# Nanobody substitutions at the interface with a Pedobacter immunity protein

The target is the Immunity protein 35 domain-containing protein from Pedobacter.

Target sequence: MRQLDLVTEELEAYLNEKYKYVDDSLVVLSDDTIDRGQYWLFFYINRKYLETNDLSDIIVGNAPIIINKLTGEKHTTGTVYSIEYYMNEYEKKLMR

Starting nanobody, numbered sequentially: QVQLVESGGGLVQPRGSLRLSCAASGFTLDILIISWYRQAPGKEREMVSTIFIRSGRINYSDSVKGRFTISRDNAKNTVYLHMNSLKPEDTAVYYCNALNYGDTPWGQGTQVTVSS

A model of the two together, with the target as the first chain:
Amino acid sequence: MRQLDLVTEELEAYLNEKYKYVDDSLVVLSDDTIDRGQYWLFFYINRKYLETNDLSDIIVGNAPIIINKLTGEKHTTGTVYSIEYYMNEYEKKLMR
Amino acid sequence: QVQLVESGGGLVQPRGSLRLSCAASGFTLDILIISWYRQAPGKEREMVSTIFIRSGRINYSDSVKGRFTISRDNAKNTVYLHMNSLKPEDTAVYYCNALNYGDTPWGQGTQVTVSS
């Protein structure tokens, strides 16, 4: 989708503003984005791993990011629980 | 969370074939990438093949391209490595690995030995 592509690019830029590692950057895995109707859930990883295929190059702490389709608000999930847990917790917040 | 079990290793003659299996269990929706790696005695672990679970995108190392094929059986949550035209240089312990957003679980490894 055109809007999804734009949001993906903006998210990638946002993540890289804070990522200050030499010869590396963060990449959104756009083929893995989950569309839940009211929001998207994005996965990301570092470019160095994708290039080297060396697991010693993988970052940690790359919690998936939720973006609300209506508001554009970002919500960082976590790395401890399943993706289903994080989606369910976010959806509880959406119910009023 | 995610557990991986490799199987299918063994002793095989040169130019022979072998199929390795990597069975995943647990929170398999969390898996983004399944990869096969191998480690020969005295060498660093190296990538053999990678499959992106949702997109189906596949990569092979140059050393195995054209001889090995990675595939997936979604119903069994299993990824296969089909190895053909095996060479003594393919002798190694083969590991599968699952990449998710916070953990990179490994299987226990399965030995492949190609006689010289």
């Amino acid at each position: 989708m055109r809007q999804l592509d734009l949001v993906t690019e903006e998210l990638e830029a946002y993540l890289n503003e804070k990522y200050k590692y030499v010869d590396d950057s963060l990449v959104v895995l756009s083929d893995d984005t989950i569309d839940r109707g009211q929001y998207w859930l994005f996965f990301y990883i570092n470019r160095k791993y994708l290039e080297t295929n060396d697991l010693s190059d993988i970052i940690v702490g790359n919690a998936p990011i939720i973006i609300n389709k209506l508001t554009g608000e970002k919500h960082t999930t976590g790395t401890v629980y399943s993706i289903e847990y994080y989606m369910n917790e976010y959806e509880k917040k959406l119910m009023r | 969370q995610v557990q991986l079990v490799e199987s299918g290793g063994g002793l095989v003659q040169p130019r022979g074939s072998l199929r390795l299996s990597c069975a995943a269990s647990g929170f398999t929706l969390d898996i983004l990438i399944i990869s096969w790696y191998r480690q020969a005695p005295g060498k660093e672990r190296e990538m053999v093949s990678t499959i992106f679970i949702r997109s189906g995108r596949i990569n092979y190392s140059d050393s195995v391209k054209g001889r090995f094929t990675i595939s997936r059986d979604n119903a069994k949550n299993t990824v296969y490595l089909h190895m053909n035209s095996l060479k003594p240089e393919d002798t190694a312990v083969y590991y599968c690995n699952a990449l998710n957003y916070g953990d990179t679980p490994w299987g226990q490894g399965t030995q492949v030995t190609v006689s010289s």

All structures and binding outcomes described here are computed predictions, not measurements.

## CDR1 and CDR3 around target Phe43 and Ile83

p.Leu29Val + p.Leu99Thr yields a binder predicted to grip the target less firmly than the starting design, which remains the incumbent. In CDR1, Leu29 rests against target Ile83, whereas valine only grazes target Thr79, Val80 and Tyr81. In CDR3, threonine keeps Leu99's contact with target Ile58 but loses Ile45. Shorter side chains probably cover less hydrophobic surface, although their effects cannot be separated.

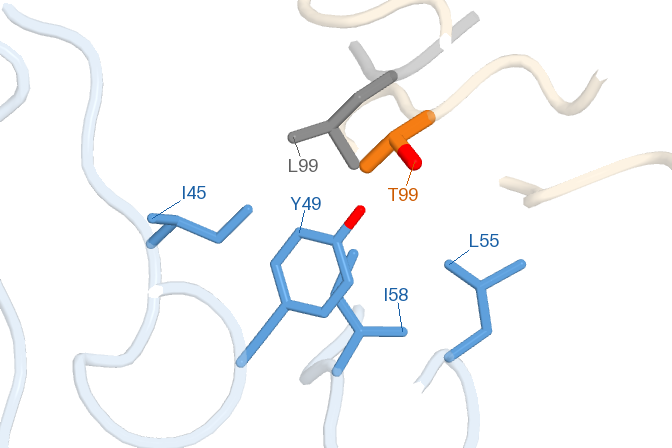
p.Leu99Thr near target Ile45, Tyr49 and Ile58, with the old side chain gray, the new one orange and target residues blue. Only one of the repeated predictions is pictured each time, with dashes for its possible hydrogen bonds; the text goes by what most predictions agree on, which may be fewer bonds.

The model suggests that p.Leu32His leaves affinity far lower than before. Binder Leu32, in CDR1, lies against target Asp32 and the strand residue Phe43. The mutant has no reliable pose, but a bulky, polar ring may fit this spot poorly.

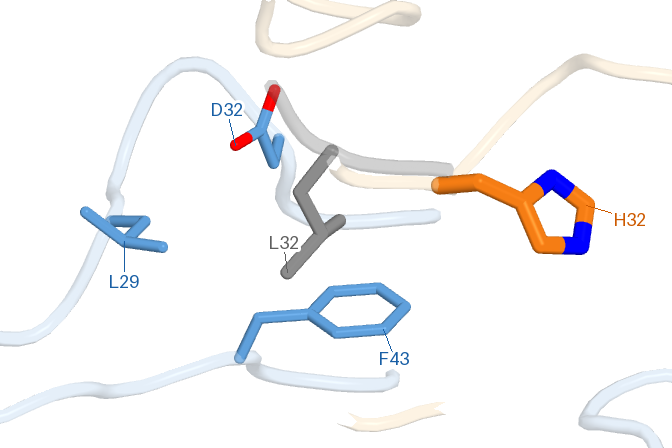
p.Leu32His beside target Leu29, Asp32 and Phe43.

Once p.Asp30Asn + p.Ser55Thr + p.Tyr101Phe is made, the predicted interaction is undermined. Binder Asp30 (CDR1) hydrogen-bonds to the target Ile83 backbone, and Ser55 (CDR2) touches target Asp31. Tyr101 (CDR3) sits among target Phe43, Pro64, Thr79 and Ile83, bonding to the Tyr81 and Ile83 backbones. Phenylalanine lacks its hydroxyl, but with three changes and an uncertain pose, the cause is unresolved.

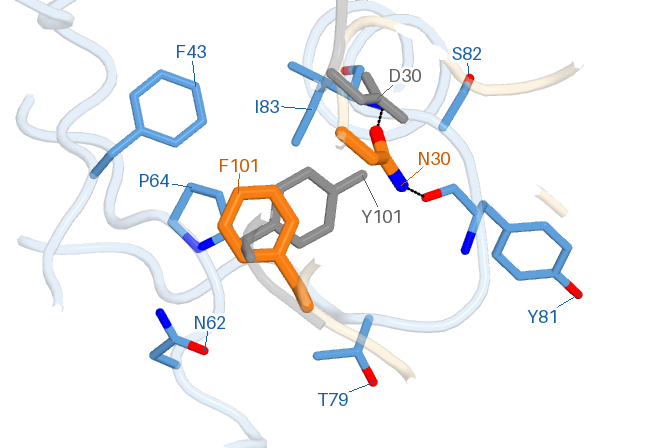
p.Tyr101Phe and p.Asp30Asn near target Phe43, Pro64, Tyr81 and Ile83.

p.Leu32Lys yields a binder expected to hold the target far less firmly than the incumbent. Lysine could in principle pair with target Asp32, yet no dependable pose emerges. Accommodating a long, charged side chain where leucine meets target Phe43 may cost more than such pairing returns.

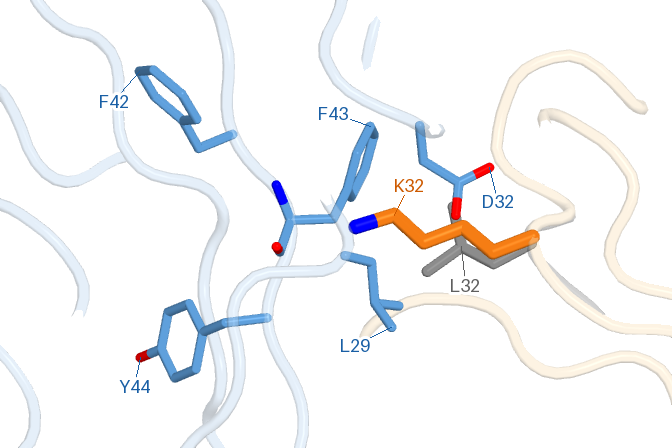
p.Leu32Lys laid onto the incumbent's pose, near target Leu29, Asp32 and Phe43.

## CDR2 and CDR1 around target Asp32

The model suggests that p.Arg54Asn lowers affinity. Arg54, in CDR2, leans on the target's helical Asp32 and forms a salt bridge with it. Asparagine is shorter and neutral, so the loss of that pairing is a likely cause, though the mutant cannot be placed with confidence.

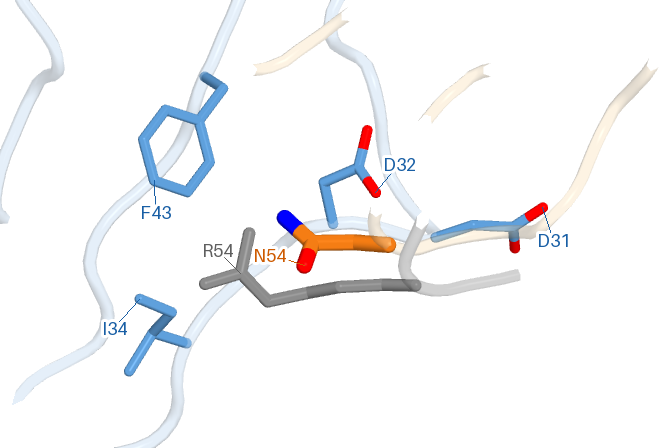
p.Arg54Asn near target Asp31, Asp32 and Phe43.

With p.Arg54His, the computed interaction is likewise weakened, and the pose is again uncertain. Histidine is mostly uncharged at neutral pH and lacks arginine's reach. Together, the two mutants suggest that polarity alone is insufficient opposite target Asp32.

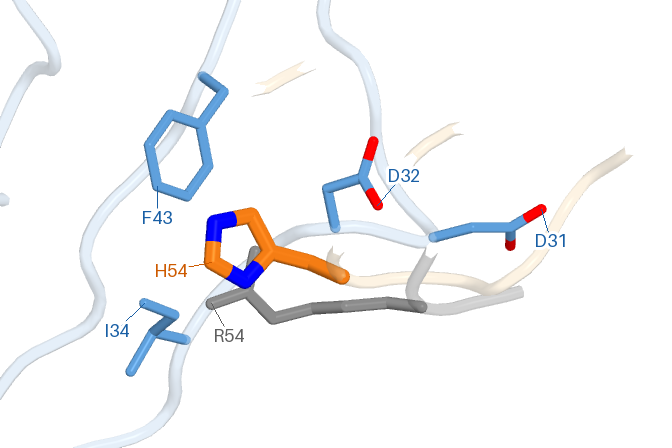
p.Arg54His near target Asp31, Asp32 and Phe43.

p.Asp30Ser + p.Leu32Glu produces a binder predicted to grip far less firmly, so the starting design stays the incumbent. Serine shortens the residue facing target Ser82 and Ile83, while glutamate would bring negative charge close to target Asp32 and Phe43. No trustworthy pose results. Repulsion is plausible, but this pair does not isolate it.

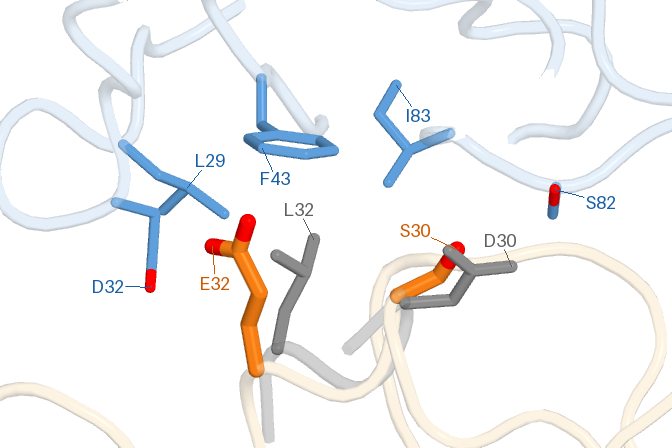
p.Asp30Ser and p.Leu32Glu laid onto the incumbent's pose, near target Asp32, Phe43, Ser82 and Ile83.

## CDR3 and CDR1 along the target loops

The model suggests that p.Leu29Asp + p.Gly102Ala + p.Thr104Tyr raises affinity, and all three substitutions pass into the new incumbent. In CDR3, Thr104 only brushes target Ile58, whereas tyrosine spreads across target Leu55, Ile58 and Val60. Ala102 settles against target Thr79, which glycine scarcely reaches, and binder Tyr101 gains backbone-to-backbone hydrogen bonds with target Gly61 and Asn62. Asp29 gives up leucine's contact with target Ile83 without a stable replacement. Fuller CDR3 packing probably outweighs that loss, although no single substitution can be credited.

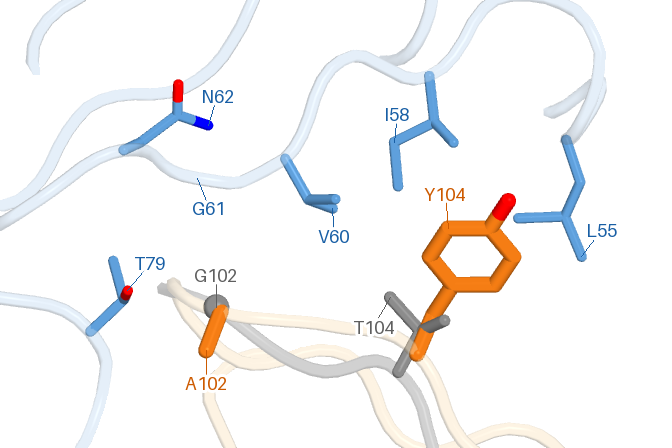
p.Thr104Tyr and p.Gly102Ala near target Leu55, Ile58, Val60 and Thr79.

Once p.Leu99Met + p.Tyr104Leu is introduced, the modelled interaction is weakened and the incumbent stands. Binder Leu99 now touches target Ile45, Tyr49 and Ile58, of which methionine retains only Ile45. Leu104 keeps target Ile58 and Val60 but misses Leu55. Both replacements are hydrophobic, which suggests that shape and coverage matter on this patch too.

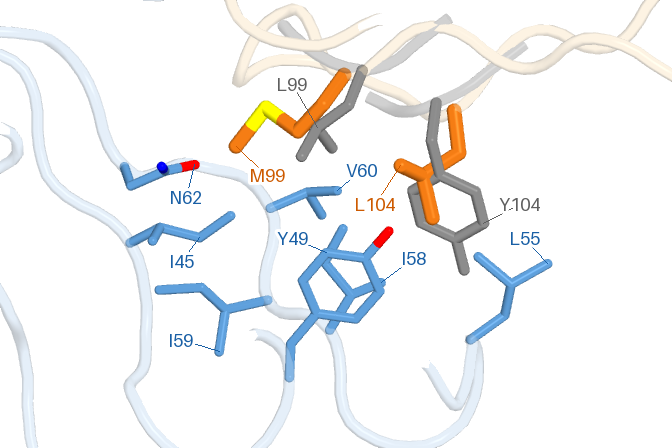
p.Leu99Met and p.Tyr104Leu near target Ile45, Tyr49, Leu55, Ile58 and Val60.

p.Asp30Ser yields a binder predicted to grip more firmly than the incumbent, and is carried forward. Aspartate touches target Ser82 and bonds to the Ile83 backbone, while serine makes only glancing contact with Ile83. Binder Tyr101 also loses its bond to that backbone. However, binder Phe27 now lies against target Tyr81 and Ser82, and Asp29 reaches Ser82, so the smaller residue may let CDR1 seat better. This points to p.Leu32Glu as the likely liability in the earlier pair, although the background differs.

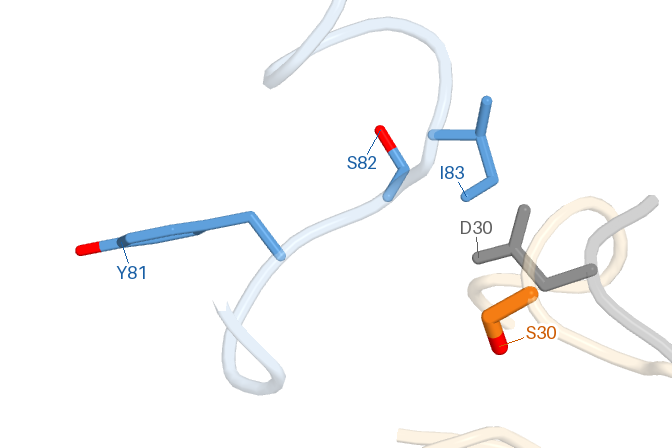
p.Asp30Ser beside target Tyr81, Ser82 and Ile83.

The model suggests that p.Leu99Phe leaves affinity far lower. Leucine contacts target Tyr49 and Ile58, whereas phenylalanine contacts Ile45, Ile58 and Val60. Binder Arg57 gains a salt bridge with target Asp31, and binder Asp29 leaves target Ser82. These contacts do not readily explain so large a drop, though the ring may shift the nanobody's seating.

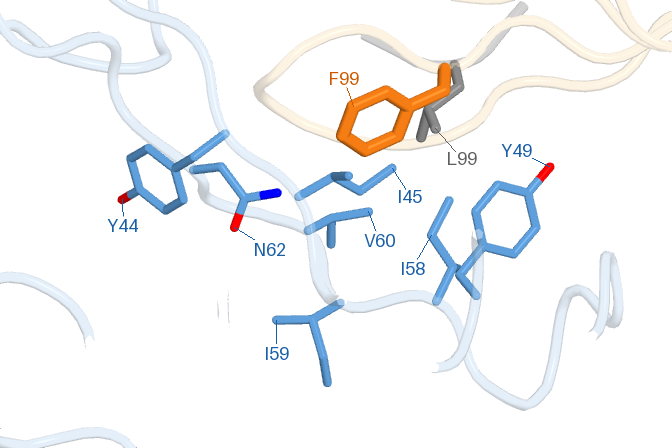
p.Leu99Phe among target Ile45, Tyr49, Ile58 and Val60.

## Contacts across the three CDRs

Once p.Arg54Gly + p.Ser55Pro + p.Tyr101Asn is made, the predicted interaction is severely undermined, with no credible pose. Glycine removes the arginine that lies on target Asp32, Ile34 and Phe43. Proline lacks both the hydroxyl and the backbone NH available to Ser55, which hydrogen-bonds with target Asp32. Asparagine replaces the ring beside target Phe43 and Pro64. The damage cannot be apportioned among them.

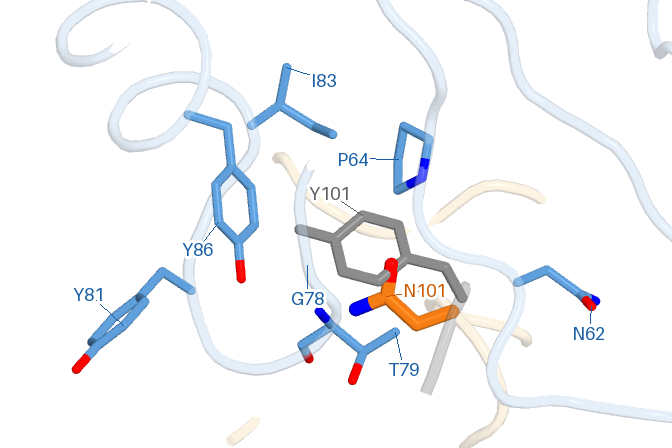
p.Tyr101Asn laid onto the incumbent's pose, near target Asn62, Pro64, Thr79, Tyr81 and Ile83.

p.Phe27Ala + p.Leu99Pro gives a binder expected to grip far less firmly, and its placement is unresolved. Alanine removes the CDR1 ring lying on target Tyr81 and Ser82. Proline replaces the leucine on target Tyr49 and Ile58 and may also distort CDR3. Either change could be responsible.

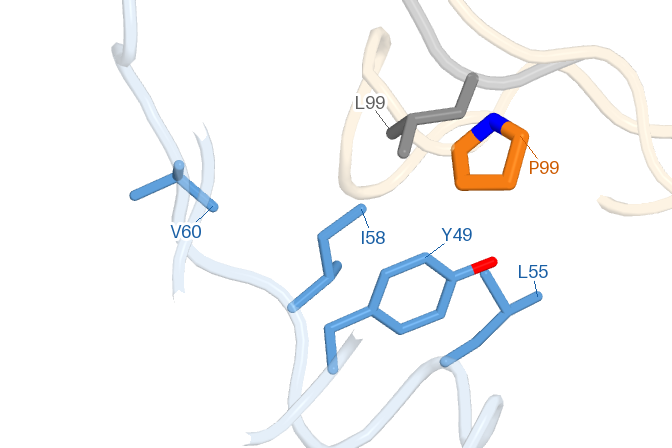
p.Leu99Pro near target Tyr49, Leu55, Ile58 and Val60.

The model suggests that p.Leu32Thr + p.Tyr101Ala leaves affinity higher than before, and this mutant becomes the incumbent. Leucine's packing on target Phe43 gives way to light threonine contacts with target Leu29, Asp32 and Phe43. Ala101 sheds tyrosine's ring contacts but keeps the backbone bond to target Gly61 and rests on Asn62. Binder Arg54 regains its salt bridge with target Asp32, while Tyr104 loses target Val60. The mostly lost contacts do not explain the gain well. Both old side chains border target Phe43, so shrinking them together may relieve crowding.

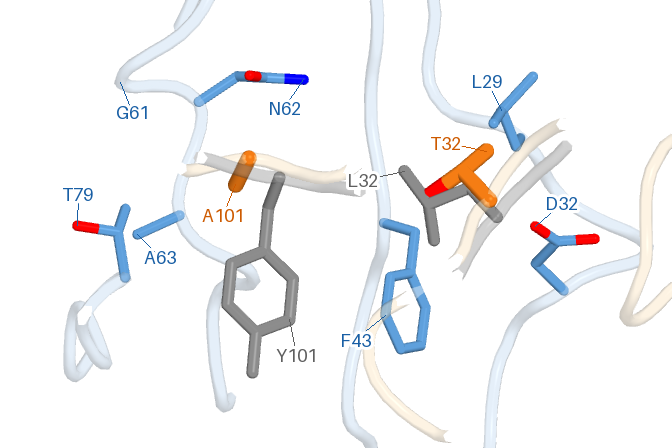
p.Tyr101Ala and p.Leu32Thr near target Asp32, Phe43, Gly61 and Asn62.

With p.Ser55Asp + p.Leu99Tyr, the computed interaction is greatly weakened and no reliable pose is found. Binder Ser55 sits at the edge of target Asp31 and Asp32, where another carboxylate would probably be repelled. Tyrosine replaces the leucine touching target Tyr49 with a ring, as the unfavorable p.Leu99Phe does. Both may contribute.

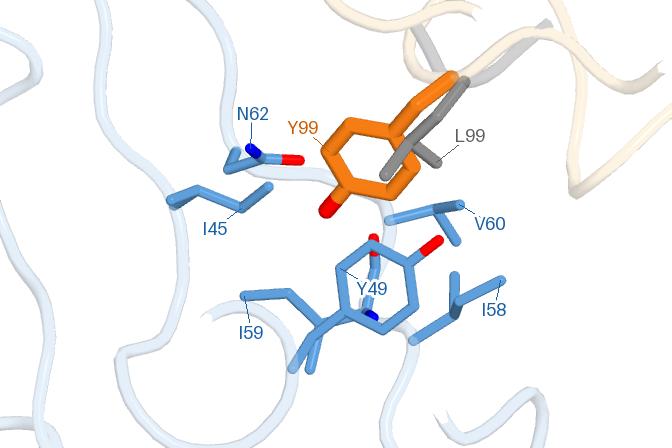
p.Leu99Tyr laid onto the incumbent's pose, near target Ile45, Tyr49, Ile58 and Val60.

p.Arg54Trp + p.Ala102Asn + p.Tyr104Trp yields a binder predicted to grip far less firmly than the incumbent. Trp54 cannot form the salt bridge with target Asp32, and the other substitutions enlarge the residues facing target Thr79 and Ile58. Lost charge and added bulk are both plausible causes, but the pose is too uncertain to distinguish them.

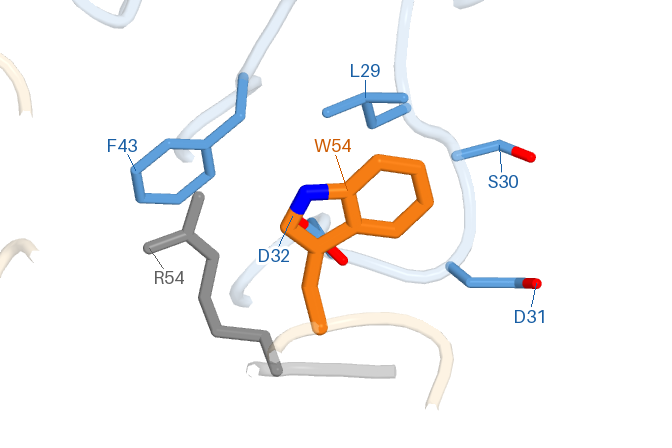
p.Arg54Trp laid onto the incumbent's pose, near target Asp31, Asp32 and Phe43.

The model suggests that p.Asp29Ile + p.Tyr104Glu lowers affinity sharply, again without a dependable pose. Binder Asp29 by now hydrogen-bonds to the backbones of target Ile83 and Glu84, despite the latter's like charge. An isoleucine side chain cannot make such bonds. Glutamate would also put a charge where tyrosine covers the hydrophobic target Ile58. Neither substitution is kept.

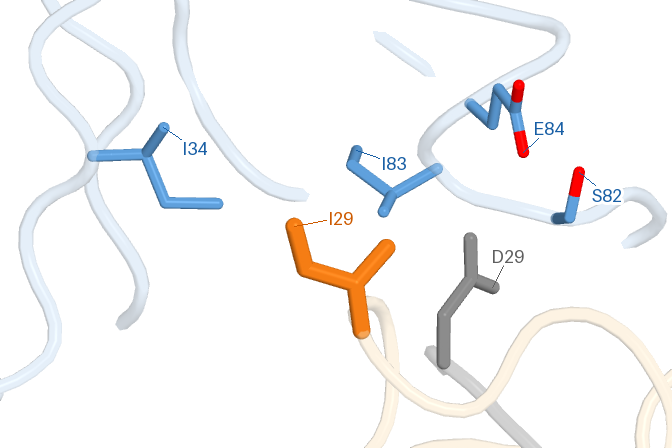
p.Asp29Ile beside target Ser82, Ile83 and Glu84.

## The resulting interface

The best design carries p.Leu29Asp + p.Asp30Ser + p.Leu32Thr + p.Tyr101Ala + p.Gly102Ala + p.Thr104Tyr. It is predicted to bind far better than the starting nanobody, with a confidently modelled interface.

Final sequence: QVQLVESGGGLVQPRGSLRLSCAASGFTDSITIISWYRQAPGKEREMVSTIFIRSGRINYSDSVKGRFTISRDNAKNTVYLHMNSLKPEDTAVYYCNALNAADYPWGQGTQVTVSS

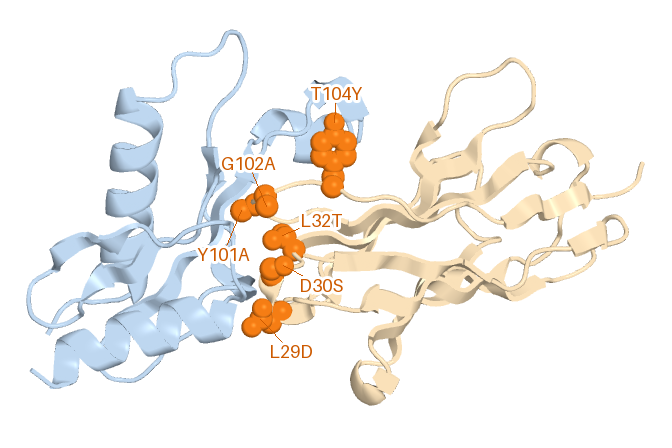
The whole final complex, with the target pale blue, the binder pale orange and side chains that differ from the start as orange spheres.

The predictions favor a binder that covers the target's hydrophobic patch with well-fitted side chains: Leu99 on target Tyr49, Tyr104 on Ile58, and framework Tyr37 and Trp106 on Leu55. Binder Met47 and Phe52 meet target Asn53 and Leu50, though these and the framework contacts are untested. Opposite target Asp32, the model prefers the long, positive Arg54. Around target Tyr81 to Glu84, it favors an aromatic Phe27, a hydrogen-bond acceptor at position 29 and a small Ser30. Compact residues appear to suit binder positions 32, 101 and 102, with the backbone of Ala101 bonding to target Gly61, although these choices are supported only in combination.

The predictions argue against bulky polar or charged residues at binder position 32, neutral replacements for Arg54, and replacing Leu99, particularly with an aromatic ring. Less certainly, they disfavor negative charge at positions 55 and 104, opposite the target's acidic pair and its hydrophobic patch respectively.